User: The target is NAD(+) diphosphatase from unclassified Candidatus Bathyarchaeota.

Target sequence: MKYCSYCGQDLRFKTLLDGSKEKYCSKCDHVFFDTSSPAVIVAVTNTNRILLTRSVGWVHPYWGLIAGHVKSGESAENAAIREVQEEVGLELFDLQLLKTYPLNNQNLLMIGFKAKTQQMHIEKSKELKNAAWFQLSGPLPLRPNSIASQVVDASQK

Starting minibinder: DDEEEEEAVDELLDVFGERYDFDRMTDEQIVAALLRHMAVLDEGYDEDSDRLARRVARRFRRRR

The two are predicted to dock like this:
Amino acid sequence: MKYCSYCGQDLRFKTLLDGSKEKYCSKCDHVFFDTSSPAVIVAVTNTNRILLTRSVGWVHPYWGLIAGHVKSGESAENAAIREVQEEVGLELFDLQLLKTYPLNNQNLLMIGFKAKTQQMHIEKSKELKNAAWFQLSGPLPLRPNSIASQVVDASQK
Amino acid sequence: DDEEEEEAVDELLDVFGERYDFDRMTDEQIVAALLRHMAVLDEGYDEDSDRLARRVARRFRRRR
């Protein structure tokens, strides 16, 4: 985090009473602690198919999984359900927590889930460029070594 | 190429210009909001994200 989320001023380090150095906005008198923001990433399957997506703004050819931030007061489980419903209109069952994945350069903690749906029809949101079902047995156009690829691998164990 | 980036800028502006009230945000606030969203979806792989987000903010200001 380089800028204050309230006013846009450059953050500078401030030494707190316990000796720790944290980012600080002098205009808002607000300390920004170095903690990760939680986000979910969800492998959604129907029978032998998996849902992959591409977001608007992507210029690369890879696909990924539904993902999104966990909102204040929201469980990661509810965030997974909500994100899938919002982006592709699918209702989930058999939601299972798989593993967590740090994304250090983005100050994120990605929380990996798998889930199933009985639906096949995708009601794609405007935030997605593409959304489609892929055969799990075939090649998947995921970025190599990505968190998405690791979540898919974990979902098949 | 420049044409693919121009389309990406237009897509981002169209989608997120309605989600956020860009008229009431500074350019840095617009950039921060876009980067926060893009980081989750693309796992931070696109090093051009900051440049793209700044182009969105500039494109928005020019159209006003």

All structures and binding effects here are computed predictions, not measurements.

With the starting binder as the reference, what do Leu12His and Leu41Tyr do?

Expert: Predicted affinity decreases sharply. In the reference, Leu12 on binder helix 1 lies against target Val56 and Gly57, and Leu41 on helix 2 meets target Ser55 and Ala67. The variant has no reliable placement, so its contacts are unknown. A polar histidine may suit the first patch poorly, or tyrosine may crowd the second.

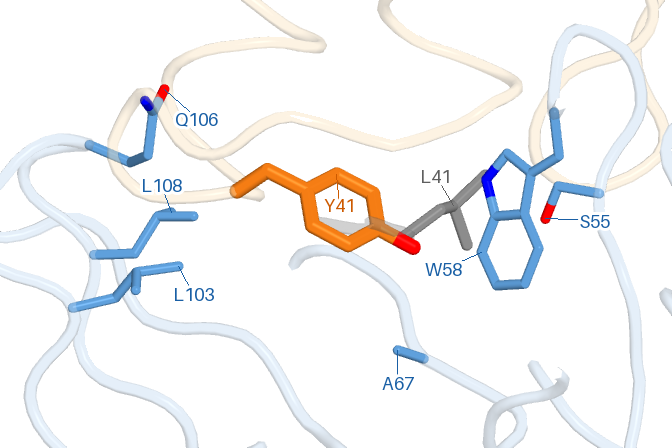
Leu41Tyr, overlaid on the reference pose near target Ser55, Trp58 and Ala67, with the old side chain gray, the new one orange and target residues blue. Only one of the repeated predictions is pictured each time, with dashes for its possible hydrogen bonds; a bond that most other predictions lack is treated as absent in the text.

User: What about Gly17Ala with Glu43Asp?

Expert: Predicted affinity is essentially unchanged, and neither edit is kept. Binder position 17 makes no lasting target contact either way. In the loop after helix 2, the shorter Asp43 retains target Ser146 and a hydrogen bond to the Ile147 backbone, but gives up Leu103 and the bond to Ala148. Glutamate's full reach appears dispensable.

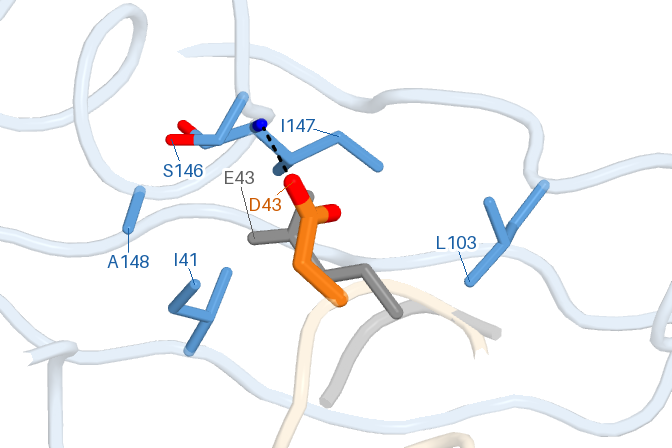
Glu43Asp beside target Leu103, Ser146, Ile147 and Ala148.

User: How do Ala8Ser and Leu12Ile fare?

Expert: This variant is predicted to bind more weakly. On binder helix 1, Ala8 rests against target Gly57, whereas serine only grazes Gly57 and Val59. Ile12 keeps target Gly57 but loses Val56. Added polarity at one position or earlier branching at the other may loosen the fit along this target loop.

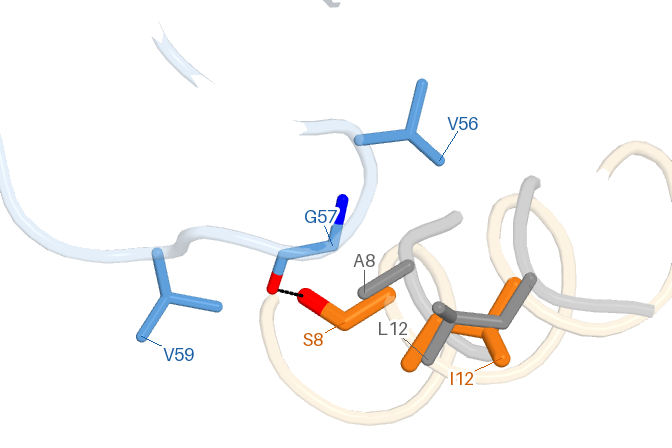
Leu12Ile and Ala8Ser with target Val56, Gly57 and Val59.

User: And Leu12Tyr together with Glu43Asp?

Expert: The pair is predicted to weaken binding. Binder Tyr12 touches target Gly57 but misses Val56, as isoleucine does. Asp43 loses target Leu103, yet hydrogen-bonds to Ser146 and the backbones of Ile147 and Ala148. Since Glu43Asp is tolerated alongside Gly17Ala, the tyrosine is the likelier cause, perhaps because a flat ring cannot reproduce leucine's fit against valine.

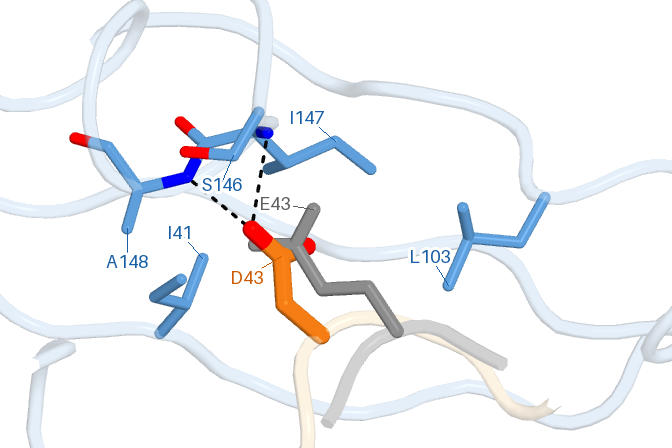
Glu43Asp among target Ile41, Leu103, Ser146, Ile147 and Ala148.

User: What happens with Gln29Phe and Glu43Tyr?

Expert: Predicted affinity decreases. Gln29 on binder helix 2 hydrogen-bonds to the backbone of target Tyr6, which a phenylalanine side chain cannot do. Tyr43 trades glutamate's backbone bonds for one to target Leu65 and settles against Ile41, Trp58, Gly64 and Ala148. Meanwhile, binder Asp42 loses its salt bridge to target Arg143 and its close fit with His60. The ring may gain its contacts at its neighbor's expense.

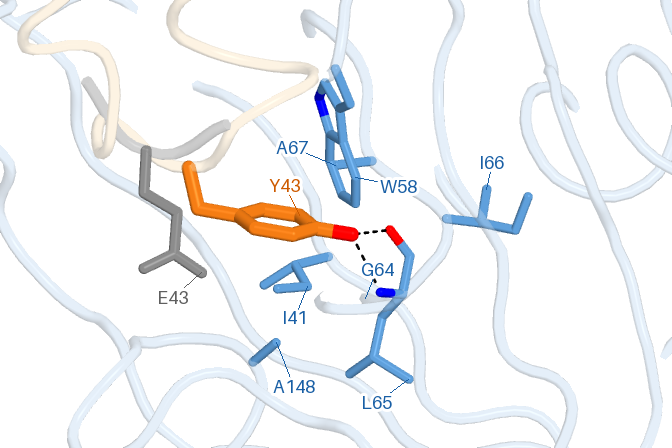
Glu43Tyr with target Ile41, Trp58, Gly64, Leu65 and Ala148.

User: What do Ala8Tyr and Leu41Ile give?

Expert: They are predicted to weaken binding. Binder Tyr8 contacts target Val59 in place of Gly57, and Ile41 only brushes the Ser55 and Ala67 that leucine sits against. Binder Val15, Asp42 and Tyr45 also lose contacts. A bulky ring at position 8 might shift the helix, though the edits cannot be separated here.

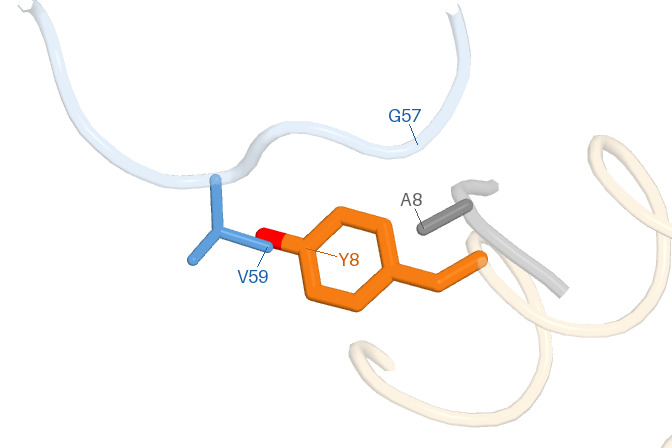
Ala8Tyr near target Gly57 and Val59.

User: How about Arg36Asn and Glu43Phe?

Expert: This variant is predicted to bind far more weakly, and no dependable complex emerges. In the reference, Arg36 on binder helix 2 leans on target His69 and hydrogen-bonds to it through its own backbone. Asparagine offers less surface there, while Phe43 cannot replace glutamate's side-chain hydrogen bonds. Either change could contribute.

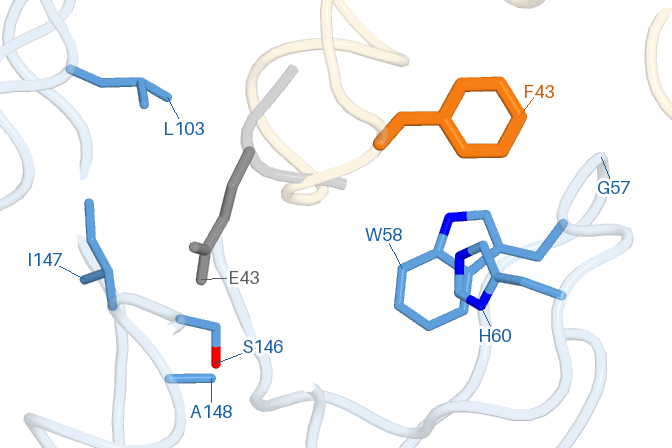
Glu43Phe, overlaid on the reference pose, near target Trp58, His60, Leu103 and Ile147.

User: What is the effect of Arg36Trp with Ala39Thr?

Expert: Predicted affinity stays about level, so the starting design remains the reference. Binder Trp36 preserves both interactions with target His69, and Thr39 touches target Gln106 as alanine does. Nearby, binder Val40 exchanges target Ala39 and Ala67 for Met110. Position 36 apparently needs no positive charge, which is consistent with a hydrogen bond made by the backbone.

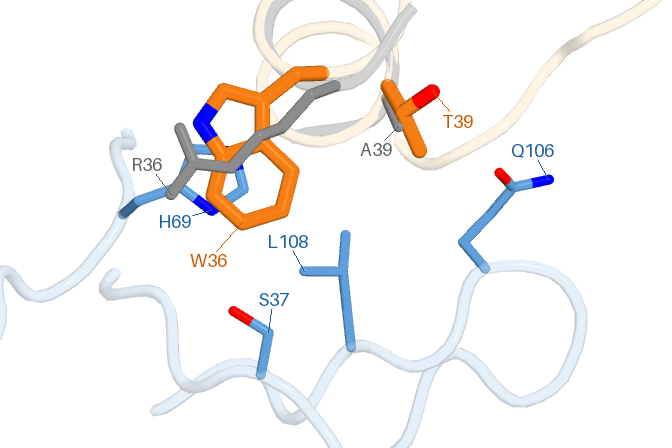
Ala39Thr and Arg36Trp beside target His69, Gln106 and Leu108.

User: And Glu4Tyr plus Asp42Thr?

Expert: Predicted affinity decreases. In the binder's loop, Asp42 contacts target Trp58, hydrogen-bonds to His60 and forms a salt bridge with Arg143. Neutral threonine keeps only a faint touch on Trp58. Binder Tyr4 sits closer against target Val59 than glutamate does, and the Leu41 backbone gains a bond to target Trp58, but these gains seem not to repay the lost polar interactions.

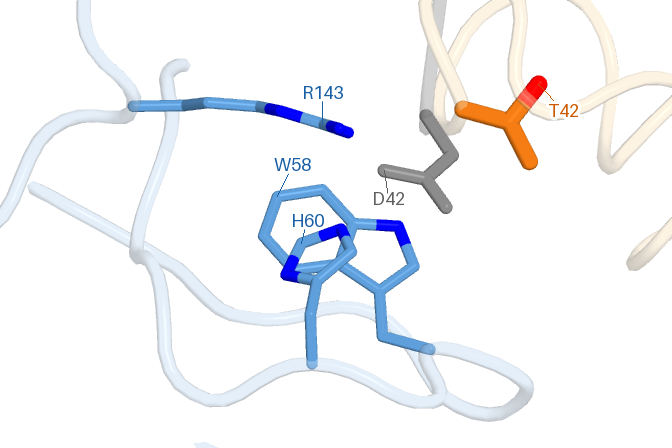
Asp42Thr with target Trp58, His60 and Arg143.

User: What if Ala8Tyr is paired with His37Phe?

Expert: The combination is predicted to weaken binding greatly, and its pose is uncertain. In the reference, His37 on binder helix 2 only skims target Glu127, while Ala8 lies against target Gly57. Both variants carrying Tyr8 fare poorly, which suggests limited room beside that glycine, although each has a second edit.

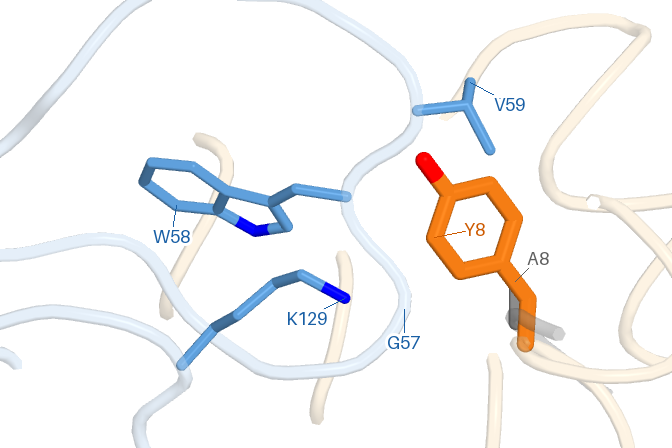
Ala8Tyr near target Gly57, Trp58, Val59 and Lys129.

User: What comes of Glu43Lys and Arg54Pro?

Expert: The variant is predicted to bind more weakly. Binder Lys43 holds none of glutamate's target contacts, and Asp42 loses its salt bridge to target Arg143. A positive charge is plausibly unwelcome near that arginine and the backbone groups that bond to glutamate. Binder Arg54 hardly reaches target Tyr3 and proline makes no stable contact, but proline could also disturb helix 3.

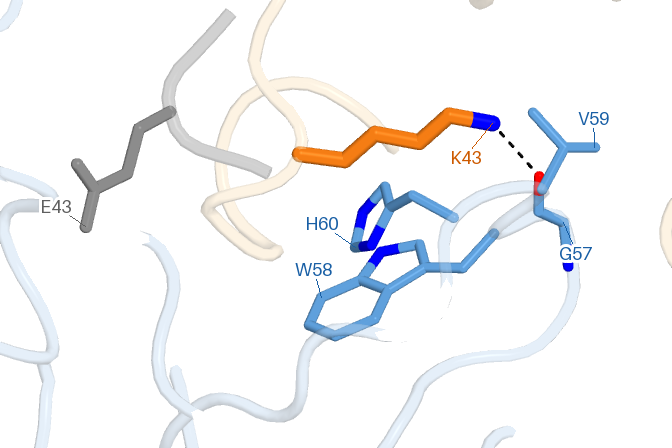
Glu43Lys, with the reference binder overlaid on the new pose, near target Gly57, Trp58, Val59 and His60.

User: What about Phe16Tyr and Leu41Val?

Expert: Predicted affinity increases greatly, and this variant becomes the reference. Phe16 on binder helix 1 only grazes target Val56 and Glu127. Tyrosine adds a hydroxyl, a good partner for a carboxylate, and both rests against Glu127 and hydrogen-bonds to it. The smaller Val41 keeps target Ser55 and lets go of Ala67. The new bond is an appealing explanation, but neither edit appears alone, so the gain belongs to the pair.

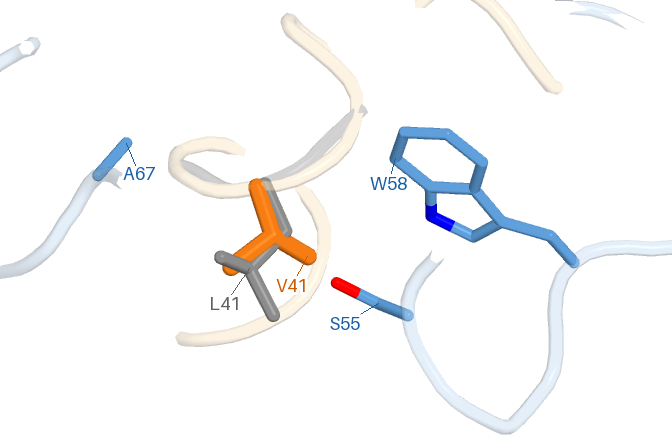
Leu41Val beside target Ser55, Trp58 and Ala67.

User: On that reference, what do Arg19Lys and Glu43Pro do?

Expert: This variant is predicted to bind more tightly, so both edits join Tyr16 and Val41 in a new reference. Lys19 on binder helix 1 preserves the salt bridge to target Glu127. Pro43 gives up glutamate's hydrogen bonds and makes nonpolar contact with target Met110 and Ile147.

The surroundings adjust too: the binder's Gly44 backbone bonds to target Gln106, binder Glu11 pairs with target Lys129, and binder Val40 trades target Ala39, Ala67 and Leu108 for Met110. Proline may hold the loop in a favorable shape, though its share of the gain is not isolated.

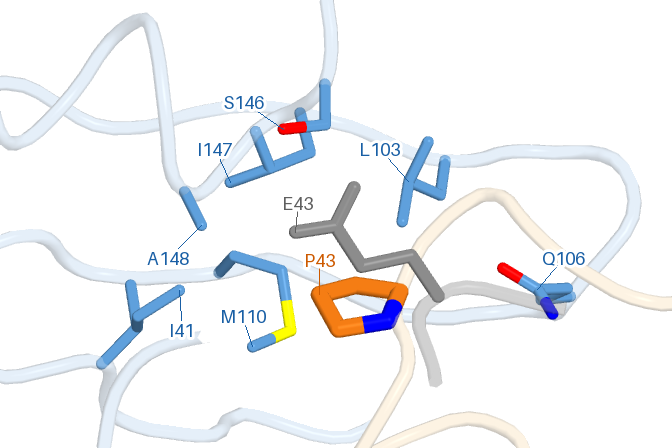
Glu43Pro with target Leu103, Gln106, Met110 and Ile147.

User: How do Glu18Phe and Asp42Thr compare with that?

Expert: They are predicted to weaken binding. Binder Thr42 stays against target Trp58 but lacks aspartate's hydrogen bond to His60. Next to it, Pro43 loses target Met110 and Ile147, and Gly44 loses its bond to target Gln106. Binder position 18 merely goes from brushing target Lys126 to no lasting contact. With both Thr42 variants faring worse, aspartate probably helps seat this loop.

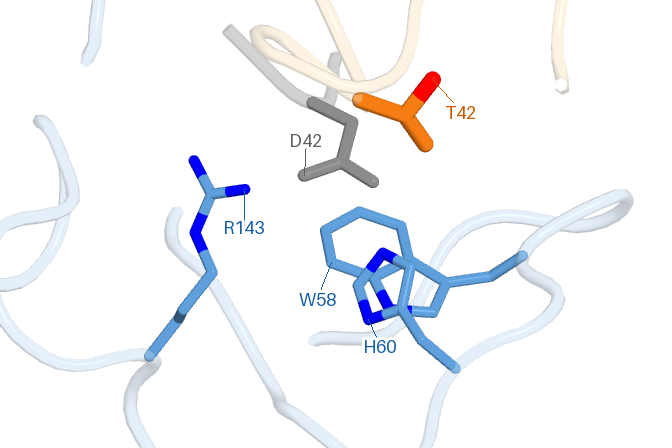
Asp42Thr near target Trp58, His60 and Arg143.

User: What happens with Glu5Phe and Glu11Phe?

Expert: Predicted affinity decreases steeply, and the binder cannot be placed with confidence. In the reference, binder Glu5 hardly meets target Val59, but Glu11 bonds to the target's Gly57 backbone and pairs with Lys129. Phenylalanine can supply neither polar interaction, so Glu11Phe is the more likely culprit.

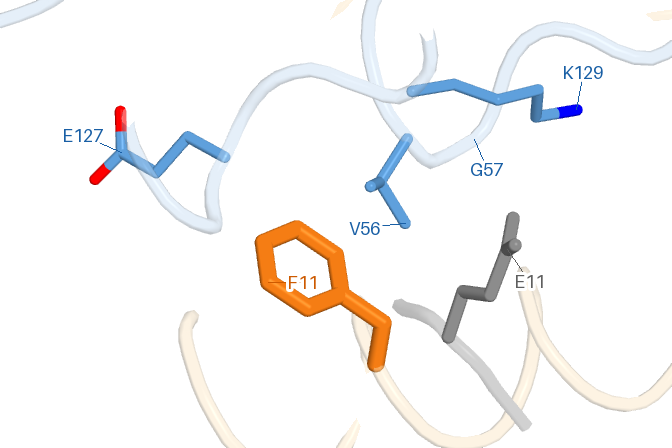
Glu11Phe beside target Val56, Gly57, Glu127 and Lys129.

User: And Leu12Gly with Asp42Asn?

Expert: The variant is predicted to bind much more weakly, with no trustworthy pose to inspect. Glycine removes the binder side chain that covers target Val56 and Gly57, and it tends to destabilize helices. Asparagine retains aspartate's size but removes the charge beside target Trp58 and His60. Both are possible causes.

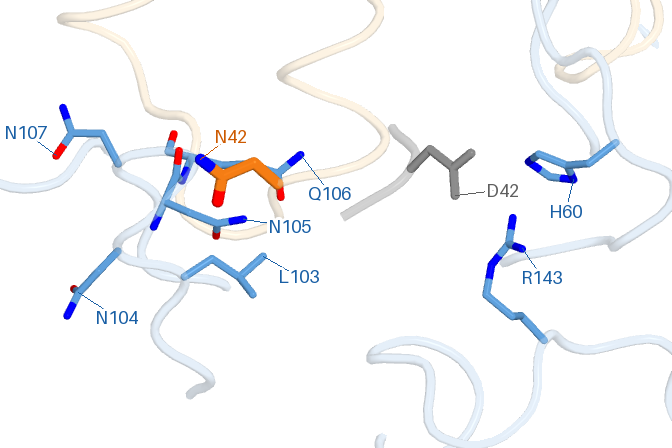
Asp42Asn, overlaid on the reference pose, with target His60, Leu103, Gln106 and Arg143.

User: What do Glu4His and Val15Ile do?

Expert: Predicted affinity is about the same, and the reference stands. Binder His4 has only a light touch on target Val59, while the larger Ile15 adds target Lys126 to Val56 and Glu127. Binder Glu7 gains a salt bridge to target Lys129 and Tyr45 a backbone bond to target Gln106, but Glu11 loses its bond to target Gly57. The changes may simply offset one another.

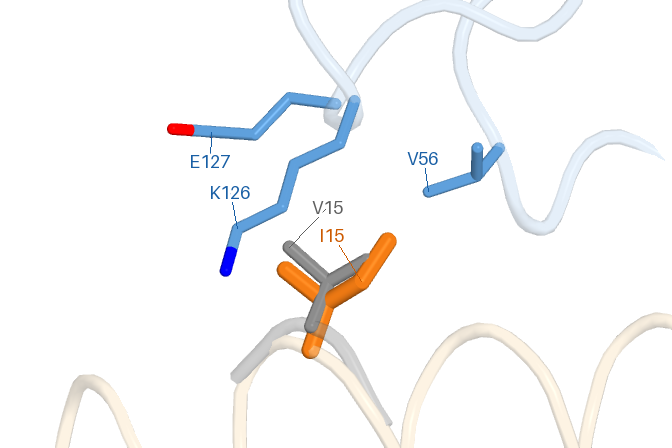
Val15Ile with target Val56, Lys126 and Glu127.

User: Which design is best overall?

Expert: The one carrying Phe16Tyr, Arg19Lys, Leu41Val and Glu43Pro, which is predicted to bind far more tightly than the start and has a confidently modelled interface.

Final sequence: DDEEEEEAVDELLDVYGEKYDFDRMTDEQIVAALLRHMAVVDPGYDEDSDRLARRVARRFRRRR

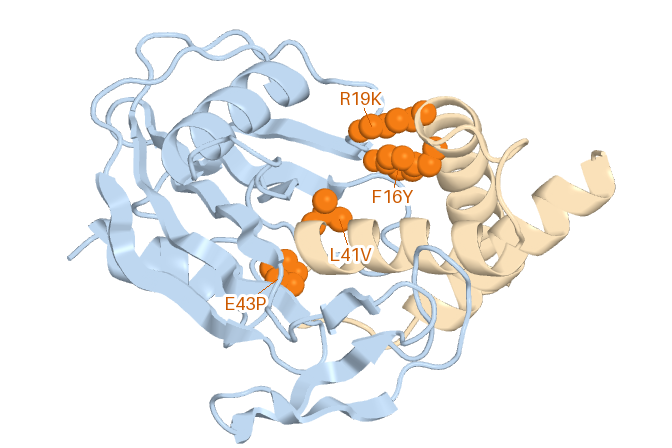
The final complex, with the target pale blue, the binder pale orange and the side chains that differ from the start as orange spheres.

User: What does this target want from a binder?

Expert: Along binder helix 1, the predictions favor a small Ala8 against target Gly57 and aliphatic Leu12 and Val15 against target Val56, with isoleucine tolerated at 15. Polar partners flank that patch: binder Glu11 for target Lys129, and binder Tyr16 and a positive residue at 19 for target Glu127.

On helix 2, binder positions 36 and 40 meet target His69, with arginine or tryptophan accepted at 36, and a compact Val41 sits against target Ser55. In the following loop, the predictions favor Asp42 beside target Trp58 and His60, Pro43 against target Met110 and Ile147, and a Gly44 backbone within reach of target Gln106.

Because the edits come in pairs, advice on single positions is inference. With that limit, the predictions disfavor tyrosine at binder positions 8 or 41, an aromatic residue or lysine at 43, and the tested replacements of Glu11, Leu12 and Asp42.